The target was the DUF2087 domain-containing protein from Streptomyces.

Target sequence: MSQNTDQPSAAARTHEPSDRTPRGVGDLFSGGRLVAIPRKAARREQLLAHLTETLFAPDREYSEPEVNDALRTVHEDCSALRRYLITSGHLTRTRDGSSYRRATTTR

Starting nanobody sequence (each chain numbered sequentially): QWQLVESGGGLVQAGGSLRLSCTASGFSLRGSSVGWYRQTAGNEREWVAFIAISGLTSYADSVKGRFTISRDNAKNTVYLQMNSLKPEDTAVYYCAARSLYEPGRSWGQGTPVTVSS

The predicted pose of the binder on its target:
């Protein structure tokens, strides 16, 4: 309900260096395919957030094969990415594994 | 610099069709996922349709079989073809895009659709 609590404040920082400014994850891809899953947790988290938002619709249920098909469009090892998406909390699933969906910032 | 513009909304009778357009300037929709959302007064935006960066499409249950999302990379445009429209489809329709190269989502200004009985 409270949509205003997530809005950026006018008092936010304004002078962060460009070398450290968050960017997308395009440098992890070649020809639309993920080159490798990052080993560093912070960079991997950036990747997982982008994959969630670029591959999966909000508020939609997916079967595991559908999740795998989506992930396979960017990486052959879709099972590793799927596990990371679940363990990081970007995707949630039912107890029996029959349905996946994007997690929301509001529960 | 980066803009999304929706167009194609209007007044249509139930059972009719409309095609909405979402055109980007300043960035490429080829490298972006695009979602269509709709909003009625007093409610949160509801997801309607999605085309992933891969090109795979998804639809909300309420519109499956009636709406089709598609991409025309040459025109840097994503379309929502809305067929068999119902009064319940009346809303302001928004597109939103997300690319691998930007941390945030870009939203359009919205295009109103009214479906009369």
């Amino acid at each position: 309900m409270s949509q205003n609590t997530d809005q950026p404040s006018a008092a936010a920082r304004t002078h962060e260096p460009s070398d450290r400014t968050p960017r997308g994850v395009g440098d992890l891809f070649s020809g639309g395919r993920l080159v490798a899953i990052p080993r560093k947790a912070a960079r991997r988290e950036q990747l997982l957030a982008h994959l969630t938002e670029t591959l999966f619709a909000p508020d939609r249920e997916y079967s595991e094969p559908e999740v795998n098909d989506a992930l396979r469009t960017v990486h052959e090892d879709c099972s590793a990415l799927r596990r990371y998406l679940i363990t990081s909390g970007h995707l949630t699933r039912t107890r029996d594994g029959s349905s996946y969906r994007r997690a929301t910032t509001t529960r | 610099q980066w803009q999304l513009v929706e167009s194609g909304g209007g007044l249509v009778q139930a059972g009719g069709s409309l095609r909405l357009s979402c055109t980007a300037s300043g960035f490429s929709l080829r490298g972006s996922s695009v979602g269509w959302y709709r909003q009625t007064a007093g409610n949160e935006r509801e997801w309607v349709a999605f085309i992933a960066i891969s090109g795979l499409t998804s639809y909300a249950d309420s519109v499956k079989g009636r709406f089709t999302i598609s991409r025309d990379n040459a025109k840097n445009t994503v379309y929502l073809q809305m067929n068999s429209l119902k009064p319940e489809d009346t809303a302001v329709y928004y597109c939103a895009a997300r690319s691998l190269y930007e941390p945030g989502r870009s939203w359009g200004q919205g295009t109103p659709v009214t479906v009369s009985s």

All structures, and the effect of every edit on binding, were inferred from computational predictions rather than measured.

The first mutant examined was p.Ser99Asp, and the predicted result was greatly reduced binding. In the starting design, Ser99 of the binder's CDR3 only grazed target His50, and with aspartate there the binder could not be placed on the target with confidence. So light a contact did not explain the loss, although the added negative charge may have been poorly accommodated. The starting design was retained.

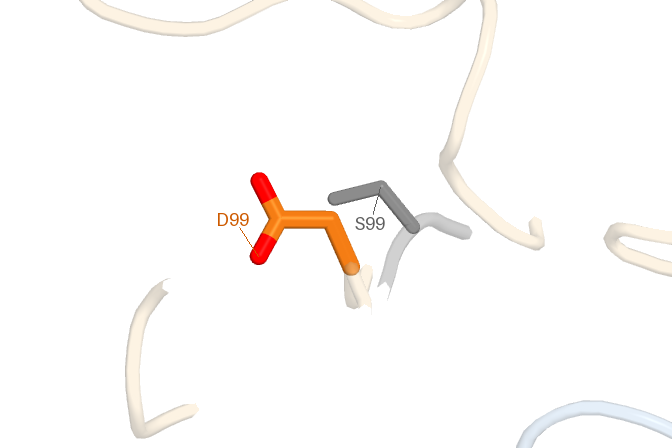
The p.Ser99Asp edit, with the old side chain in gray and the new in orange; target residues, blue in close-ups, are too distant to be drawn here. Here and below, any dashes link polar atoms that lie close in one sampled model; some don't hold up in repeat predictions, and the text doesn't count them.

The p.Phe50Asn edit in CDR2 hurt predicted binding. Binder Phe50 had rested against target Leu55, Phe56 and Ala57, a nonpolar stretch well suited to an aromatic ring. The asparagine mutant yielded no reliable binding orientation, plausibly because a small, polar amide could not cover that surface, and it was set aside.

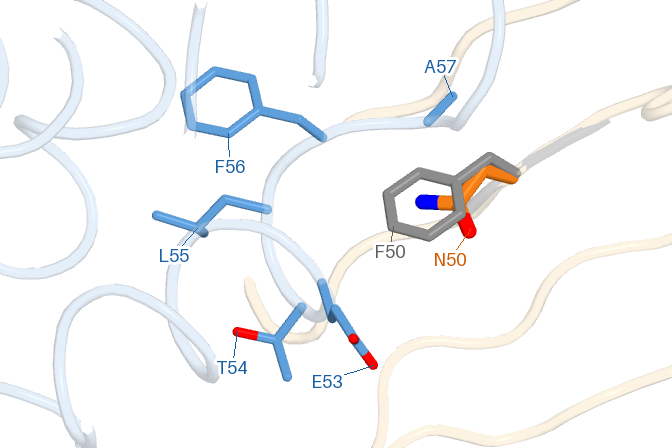
The p.Phe50Asn mutant laid onto the earlier design's pose, beside target Leu55, Phe56 and Ala57.

With p.Glu102Ser in CDR3, predicted binding came out stronger than for the best design so far. Binder Glu102 had brushed target Gly24 and His50, whereas serine brushed only Gly24, and the binder shifted on the target. The serine made no new contact that would account for the improvement. This edit was carried forward.

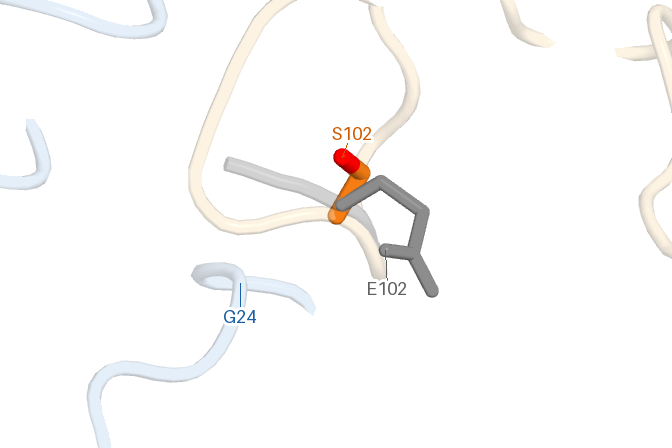
The p.Glu102Ser edit beside target Gly24.

The mutant combining p.Leu56Ile and p.Pro103Gly, set against the best design so far, was a stronger predicted binder. In CDR2, Leu56 had lacked a steady partner, while isoleucine lay against target Arg60. In CDR3, Pro103 had rested on target Pro22 and Arg23, while glycine formed a backbone-to-backbone hydrogen bond with Pro22. Glycine has the amide hydrogen and flexibility that proline lacks, which may have allowed this bond.

As the pose shifted, binder Ser58 gained a hydrogen bond to the backbone of target Pro58, and packing was redistributed: binder Trp47, for example, exchanged target Ala57 for Arg107. Both edits were kept, and neither could be credited alone.

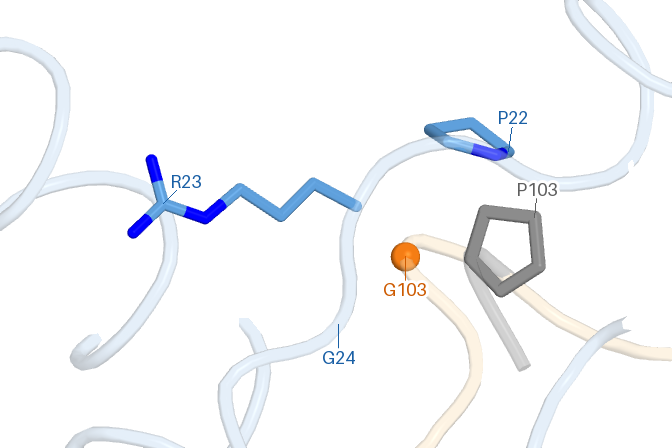
The p.Pro103Gly edit with target Pro22, Arg23 and Gly24.

Together, p.Ser28Thr and p.Ala52Pro were expected to leave the binder holding the target much less tightly. Binder position 28, in CDR1, had no stable contact before or after. In CDR2, Ala52 had lightly touched target Thr54 and Leu55, and proline packed against Leu55. The binder moved, however, and its Phe50 and Ser58 both lost their contacts with target Pro58. Proline may have constrained CDR2 unfavorably, although its effect was not isolated. Neither edit was kept.

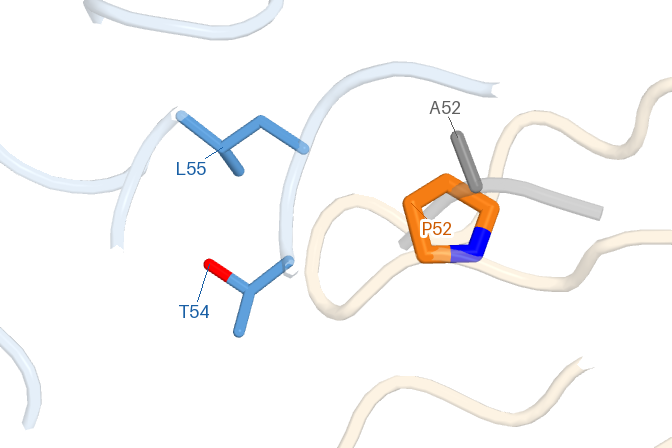
The p.Ala52Pro edit beside target Thr54 and Leu55.

The next mutant modeled was p.Ala52Thr, and it appeared to enhance predicted binding. Where alanine had only skimmed target Thr54 and Leu55, threonine lay against Leu55, Phe56 and Ala57. In the shifted pose, binder Ile53 also reached target Leu55, and binder Phe50 traded target Phe56 for Arg102. The modestly larger side chain probably fitted the nonpolar stretch more closely in this setting, and the mutant became the best design so far.

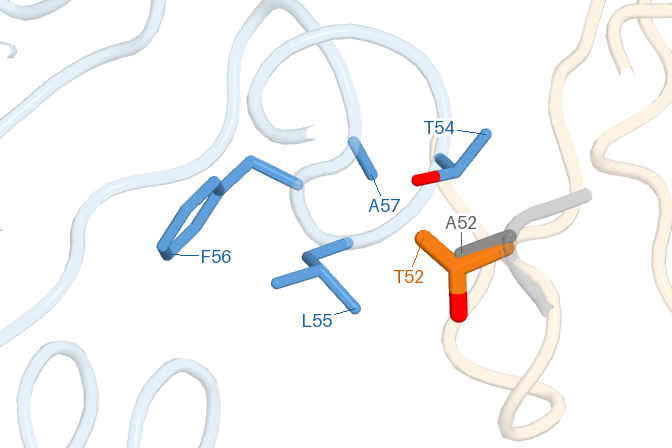
The p.Ala52Thr edit with target Thr54, Leu55, Phe56 and Ala57.

For the combination of p.Ser58His, p.Gly103Pro and p.Arg105Lys, the prediction was sharply reduced binding. Binder Ser58 and Gly103 had been hydrogen-bonded to the target backbone at Pro58 and Pro22, respectively. Arg105 in CDR3 had formed a salt bridge with target Glu53 and hydrogen bonds to the backbone of target Thr106 and Arg107. The mutant had no dependable pose and was discarded. Disturbing these polar contacts together may have caused the loss, but no single edit could be blamed.

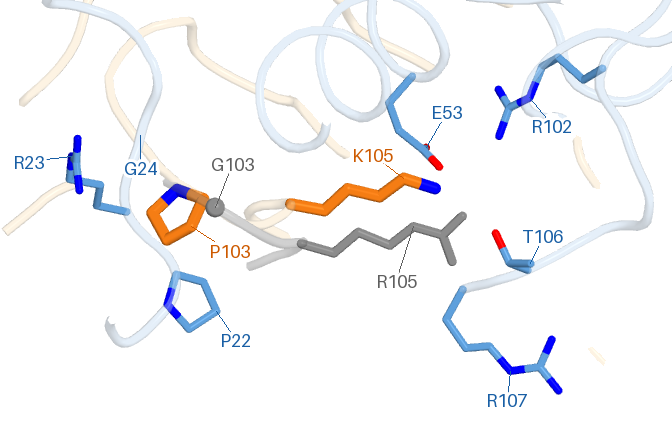
The p.Arg105Lys and p.Gly103Pro edits, with target residues including Pro22, Glu53, Thr106 and Arg107.

The p.Phe50Met, p.Ser102Gly and p.Arg105Tyr edits jointly hurt predicted binding by a wide margin. Binder Phe50 had packed against target Ala57, Pro58 and Arg102, binder Ser102 had skirted the target loop from Pro22 to Gly24, and binder Arg105 had paired with target Glu53. The mutant's placement was too uncertain to assign new contacts. Loss of the ring at position 50, loss of the positive charge and a looser CDR3 were all possible causes. None of these edits was retained.

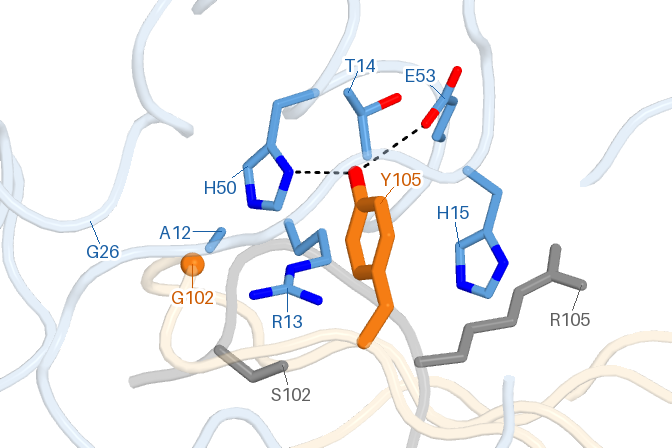
The p.Arg105Tyr and p.Ser102Gly edits, with target residues including Gly26, His50 and Glu53.

With p.Thr52Asn, p.Ser58Arg and p.Arg98Thr, computed binding came out far weaker than for the best design so far. The edits replaced the threonine on target Leu55, Phe56 and Ala57, the serine bonded to target Pro58, and a CDR3 arginine that formed a salt bridge with target Glu53. No convincing complex emerged, and the mutant was dropped. An arginine at binder position 58 might have been crowded or repelled near target Arg60, but the individual effects could not be separated.

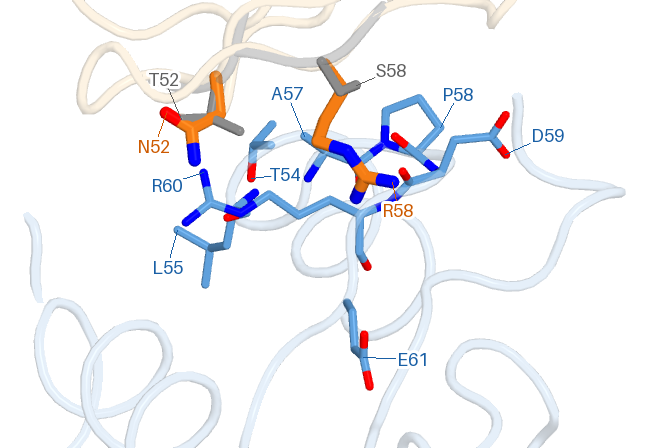
The p.Thr52Asn and p.Ser58Arg edits laid onto the earlier design's pose, near target Leu55, Ala57, Pro58 and Arg60.

Compared with the best design so far, the mutant carrying p.Thr52Ala, p.Ser54Gly and p.Arg98Ala was predicted to be a stronger binder. The restored Ala52 kept only the contact with target Leu55. In CDR2, Ser54 had had no consistent partner, and glycine just reached target Thr73. Binder Ala98 still lay against target Glu53, but without arginine's salt bridge.

The pose shifted so that framework Tyr37 met target Pro58 and framework Trp47 met target Ala57 and Arg60. Meanwhile, Trp47 left target Arg107, and binder Phe50 left target Pro58 and Arg102. All the new residues were smaller, which may have let the framework settle against the target loop. The edits were carried forward as a group, with no separate credit to any.

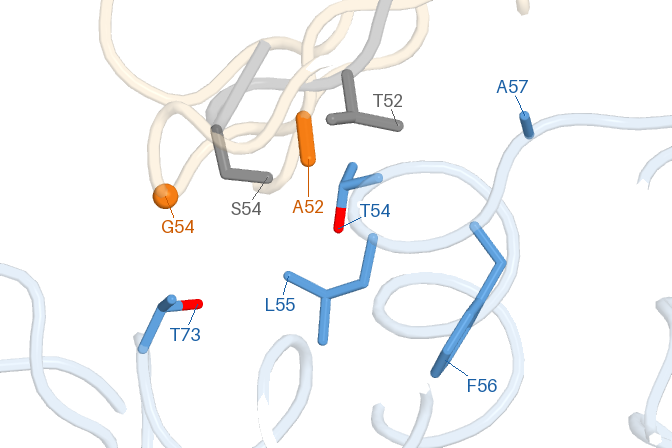
The p.Thr52Ala and p.Ser54Gly edits with target Thr54, Leu55, Phe56, Ala57 and Thr73.

The p.Phe50Leu edit was expected to leave the nanobody binding less tightly. Leucine preserved the contacts with target Phe56 and Ala57 but no longer reached Leu55, and Ser33 in CDR1 lost its hydrogen bond to the backbone of target Glu53. Taken with the asparagine mutant, this suggested that the site favored the breadth of the phenyl ring as well as its nonpolar character. Phenylalanine was retained.

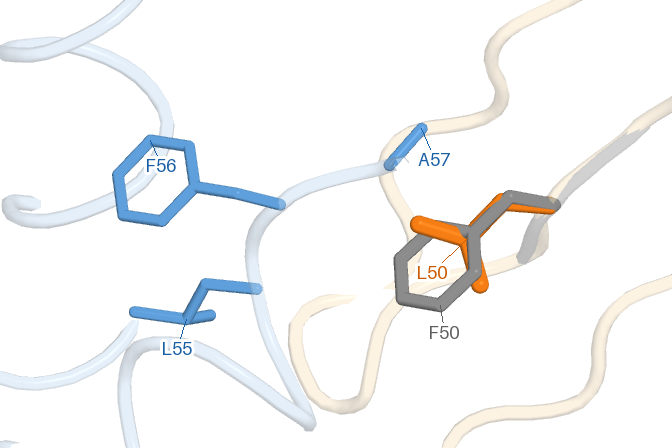
The p.Phe50Leu edit, with the old binder laid onto the new pose, beside target Leu55, Phe56 and Ala57.

When p.Ser102Tyr was modeled, it appeared to leave binding essentially unaffected. The backbone of binder Ser102 had been hydrogen-bonded to target His50, whereas tyrosine made only glancing contacts with target Thr21, Pro22, Gly24 and His50. The backbone of binder Ser99 took up a bond to His50, which perhaps compensated. The best design so far kept its serine.

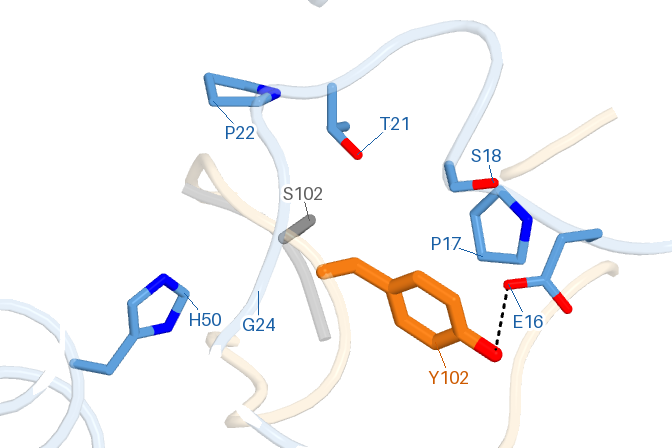
The p.Ser102Tyr edit, with target residues including Thr21, Pro22, Gly24 and His50.

The pair p.Gly54Lys and p.Ser58Glu was examined next, and the predicted result was a large reduction in binding. Binder Gly54 had sat at the edge of target Thr73, while binder Ser58 had both packed against and hydrogen-bonded to target Arg60. Glutamate could in principle pair with that arginine, but the mutant gave no trustworthy pose. Long, charged side chains may have fitted poorly at either site, and both edits were rejected.

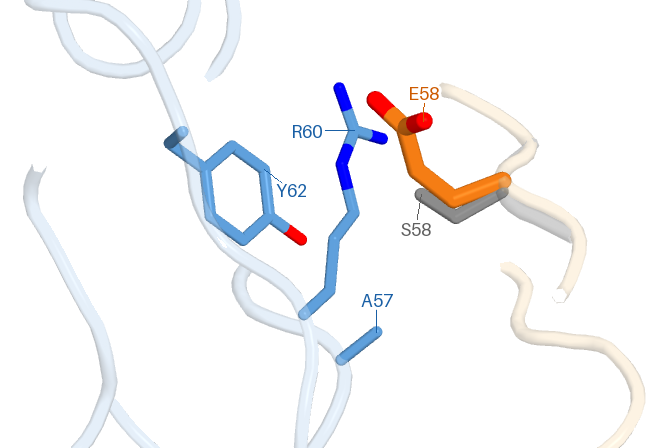
The p.Ser58Glu edit laid onto the earlier design's pose, near target Ala57, Arg60 and Tyr62.

The p.Gly54Tyr edit hurt predicted binding severely. Locally, tyrosine did more than glycine, packing against target Leu55, Ala70 and Thr73 and hydrogen-bonding to the Leu55 backbone. Yet the binder shifted, its Ile53 lost target Val74, and its Gly103 lost the backbone bond to target Pro22. Making room for the ring apparently cost more elsewhere than the new contacts returned, and the edit was not kept.

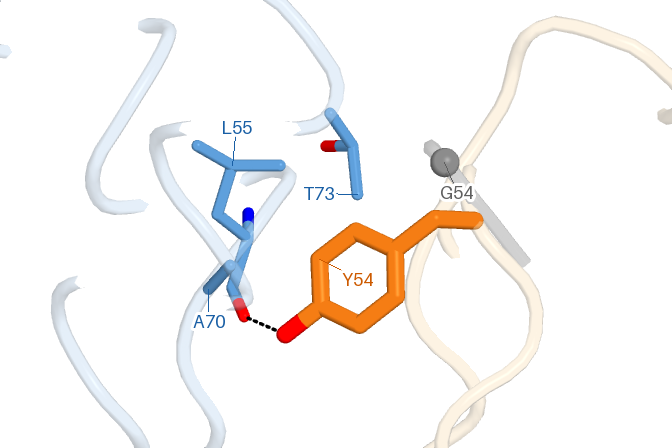
The p.Gly54Tyr edit with target Leu55, Ala70 and Thr73.

With p.Gly54Leu, predicted binding came out much weaker than for the best design so far. Glycine's faint contact with target Thr73 gave way to a complex with no well-defined orientation. Since aromatic and aliphatic replacements had both fared badly, the likely problem was bulk, or the loss of a backbone conformation accessible to glycine. Binder Gly54 stayed.

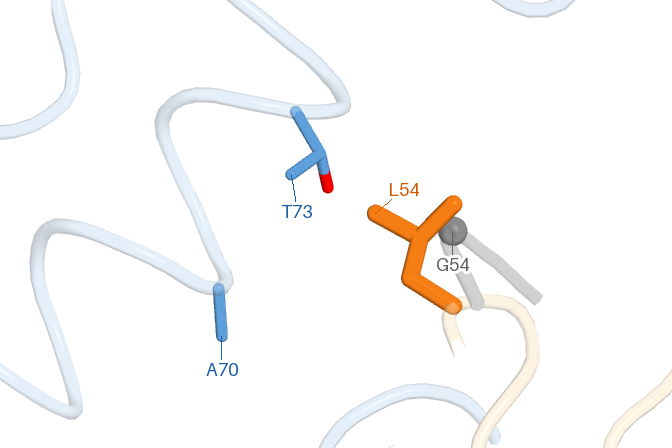
The p.Gly54Leu edit beside target Ala70 and Thr73.

The p.Tyr101Phe mutant, set against the best design so far, was a roughly equivalent predicted binder. Either ring at this CDR3 position lay on target Gly26, where the absence of a side chain leaves the backbone accessible. Binder Ser58 lost its packing against target Arg60 without evident cost. The tyrosine hydroxyl therefore seemed dispensable, but the edit was not adopted.

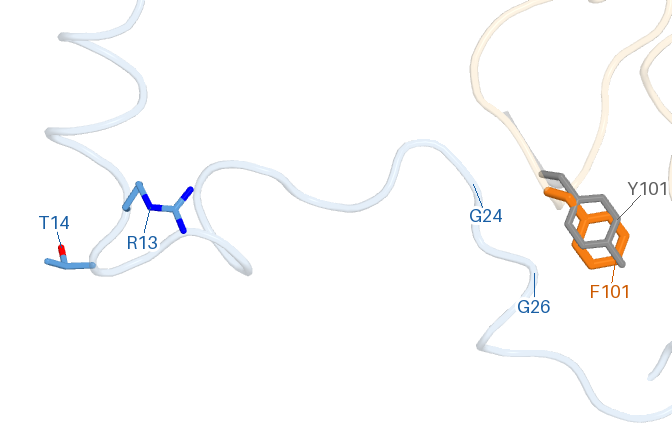
The p.Tyr101Phe edit with target Arg13, Thr14, Gly24 and Gly26.

According to the prediction, p.Arg105Leu left the nanobody binding about as tightly as before. Binder Arg105 had formed a salt bridge with target Glu53 while lying near the like charge of target Arg102. Leucine scarcely touched Glu53, and the backbone bond between binder Gly103 and target Pro22 was lost. Removing an attraction and a repulsion together may have roughly balanced out. Arginine remained in place.

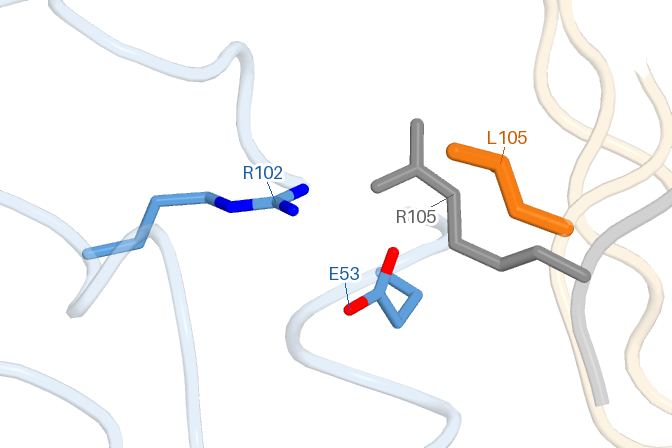
The p.Arg105Leu edit with target Glu53 and Arg102.

Modeled together, p.Gly26Leu and p.Ser102Glu appeared to leave binding largely unchanged. Binder position 26, in CDR1, made no lasting contact with either residue present. At binder position 102, the backbone bond to target His50 gave way to light contact with target Gly24 and His50. The earlier advantage of serine over glutamate may thus have depended on the surrounding design, although the accompanying edit left this uncertain. Neither edit was carried forward.

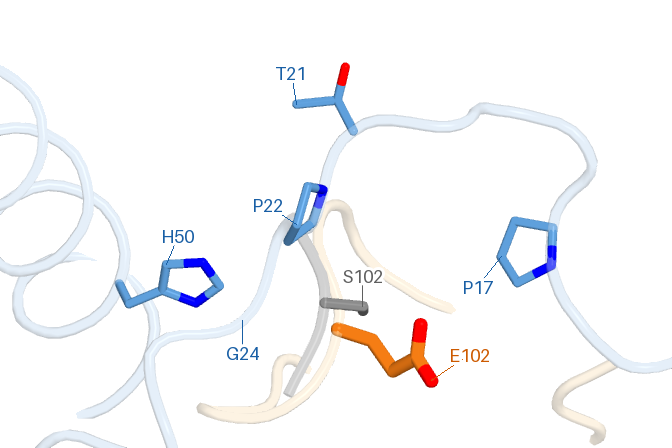
The p.Ser102Glu edit with target Pro17, Thr21, Pro22, Gly24 and His50.

For p.Ile56Val with p.Ala98Val, the prediction was reduced binding. Binder Ile56 had lain along a target helix at Asp69, Ala70 and Thr73, whereas valine contacted target Arg60. Binder position 98 moved from target Glu53 to Pro17 and Thr54, and the nanobody as a whole took a different pose. Shorter reach at position 56 or added bulk at position 98 could have been responsible, and the mutant was set aside.

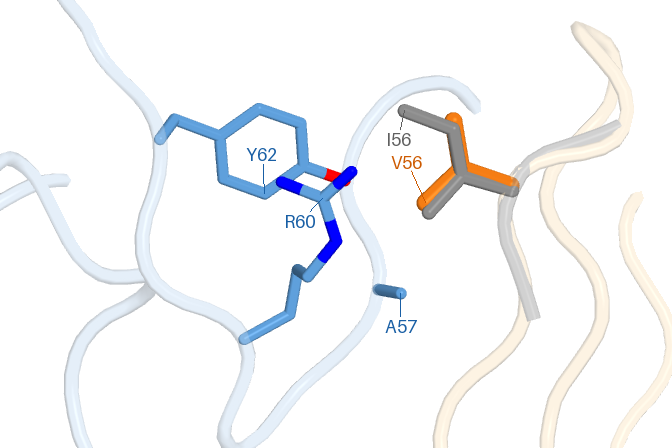
The p.Ile56Val edit, with the old binder laid onto the new pose, near target Ala57, Arg60 and Tyr62.

The best design overall differed from the start by p.Ser54Gly, p.Leu56Ile, p.Arg98Ala, p.Glu102Ser and p.Pro103Gly, with position 52 having returned to alanine. It was predicted to bind far better than the starting nanobody, and its interface was modeled with confidence.

Final nanobody sequence: QWQLVESGGGLVQAGGSLRLSCTASGFSLRGSSVGWYRQTAGNEREWVAFIAIGGITSYADSVKGRFTISRDNAKNTVYLQMNSLKPEDTAVYYCAAASLYSGGRSWGQGTPVTVSS

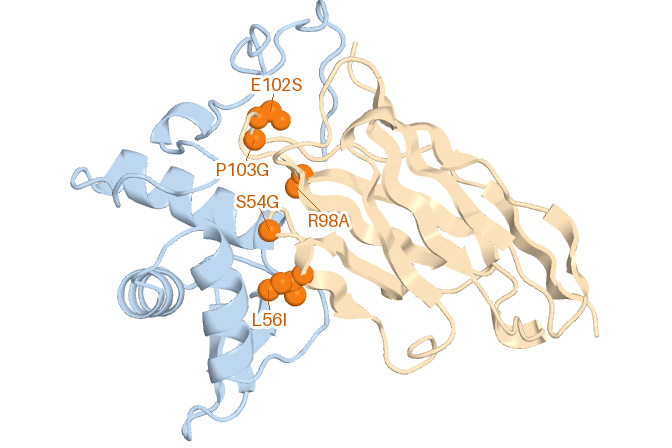
The whole final complex, with the target in pale blue, the binder in pale orange and the side chains that differ from the start as orange spheres.

Overall, the predictions favored a binder that covered the target from Glu53 to Arg60 with aromatic and other nonpolar side chains. Binder Phe50 lay on target Leu55, Phe56 and Ala57, with framework Tyr37 and Trp47 on the adjoining loop, while binder Ile53 and Ile56 extended the packing to the target helix spanning Asp69 to Val74. Hydrogen bonds from binder Ser33, Ile53 and Ser58 reached target Glu53, Thr54 and Arg60, respectively. In CDR3, Leu100 packed against target Val25 and Phe29, an aromatic ring at position 101 covered target Gly26, and the loop's backbone bonded to target Pro22, Val25, Gly26 and His50. Several of these binder residues were never varied, so their importance rested on modeled contacts alone.

Around these contacts, the predictions favored small binder residues: alanine or threonine at 52, glycine at 54 and, on the evidence of combined edits only, serine at 58, alanine at 98 and glycine at 103. Binder positions 102 and 105 tolerated some variation, and neither salt bridge to target Glu53 appeared essential. The edits to avoid were bulky residues at 54, asparagine or leucine in place of Phe50, aspartate at 99 and, less certainly, proline at 52.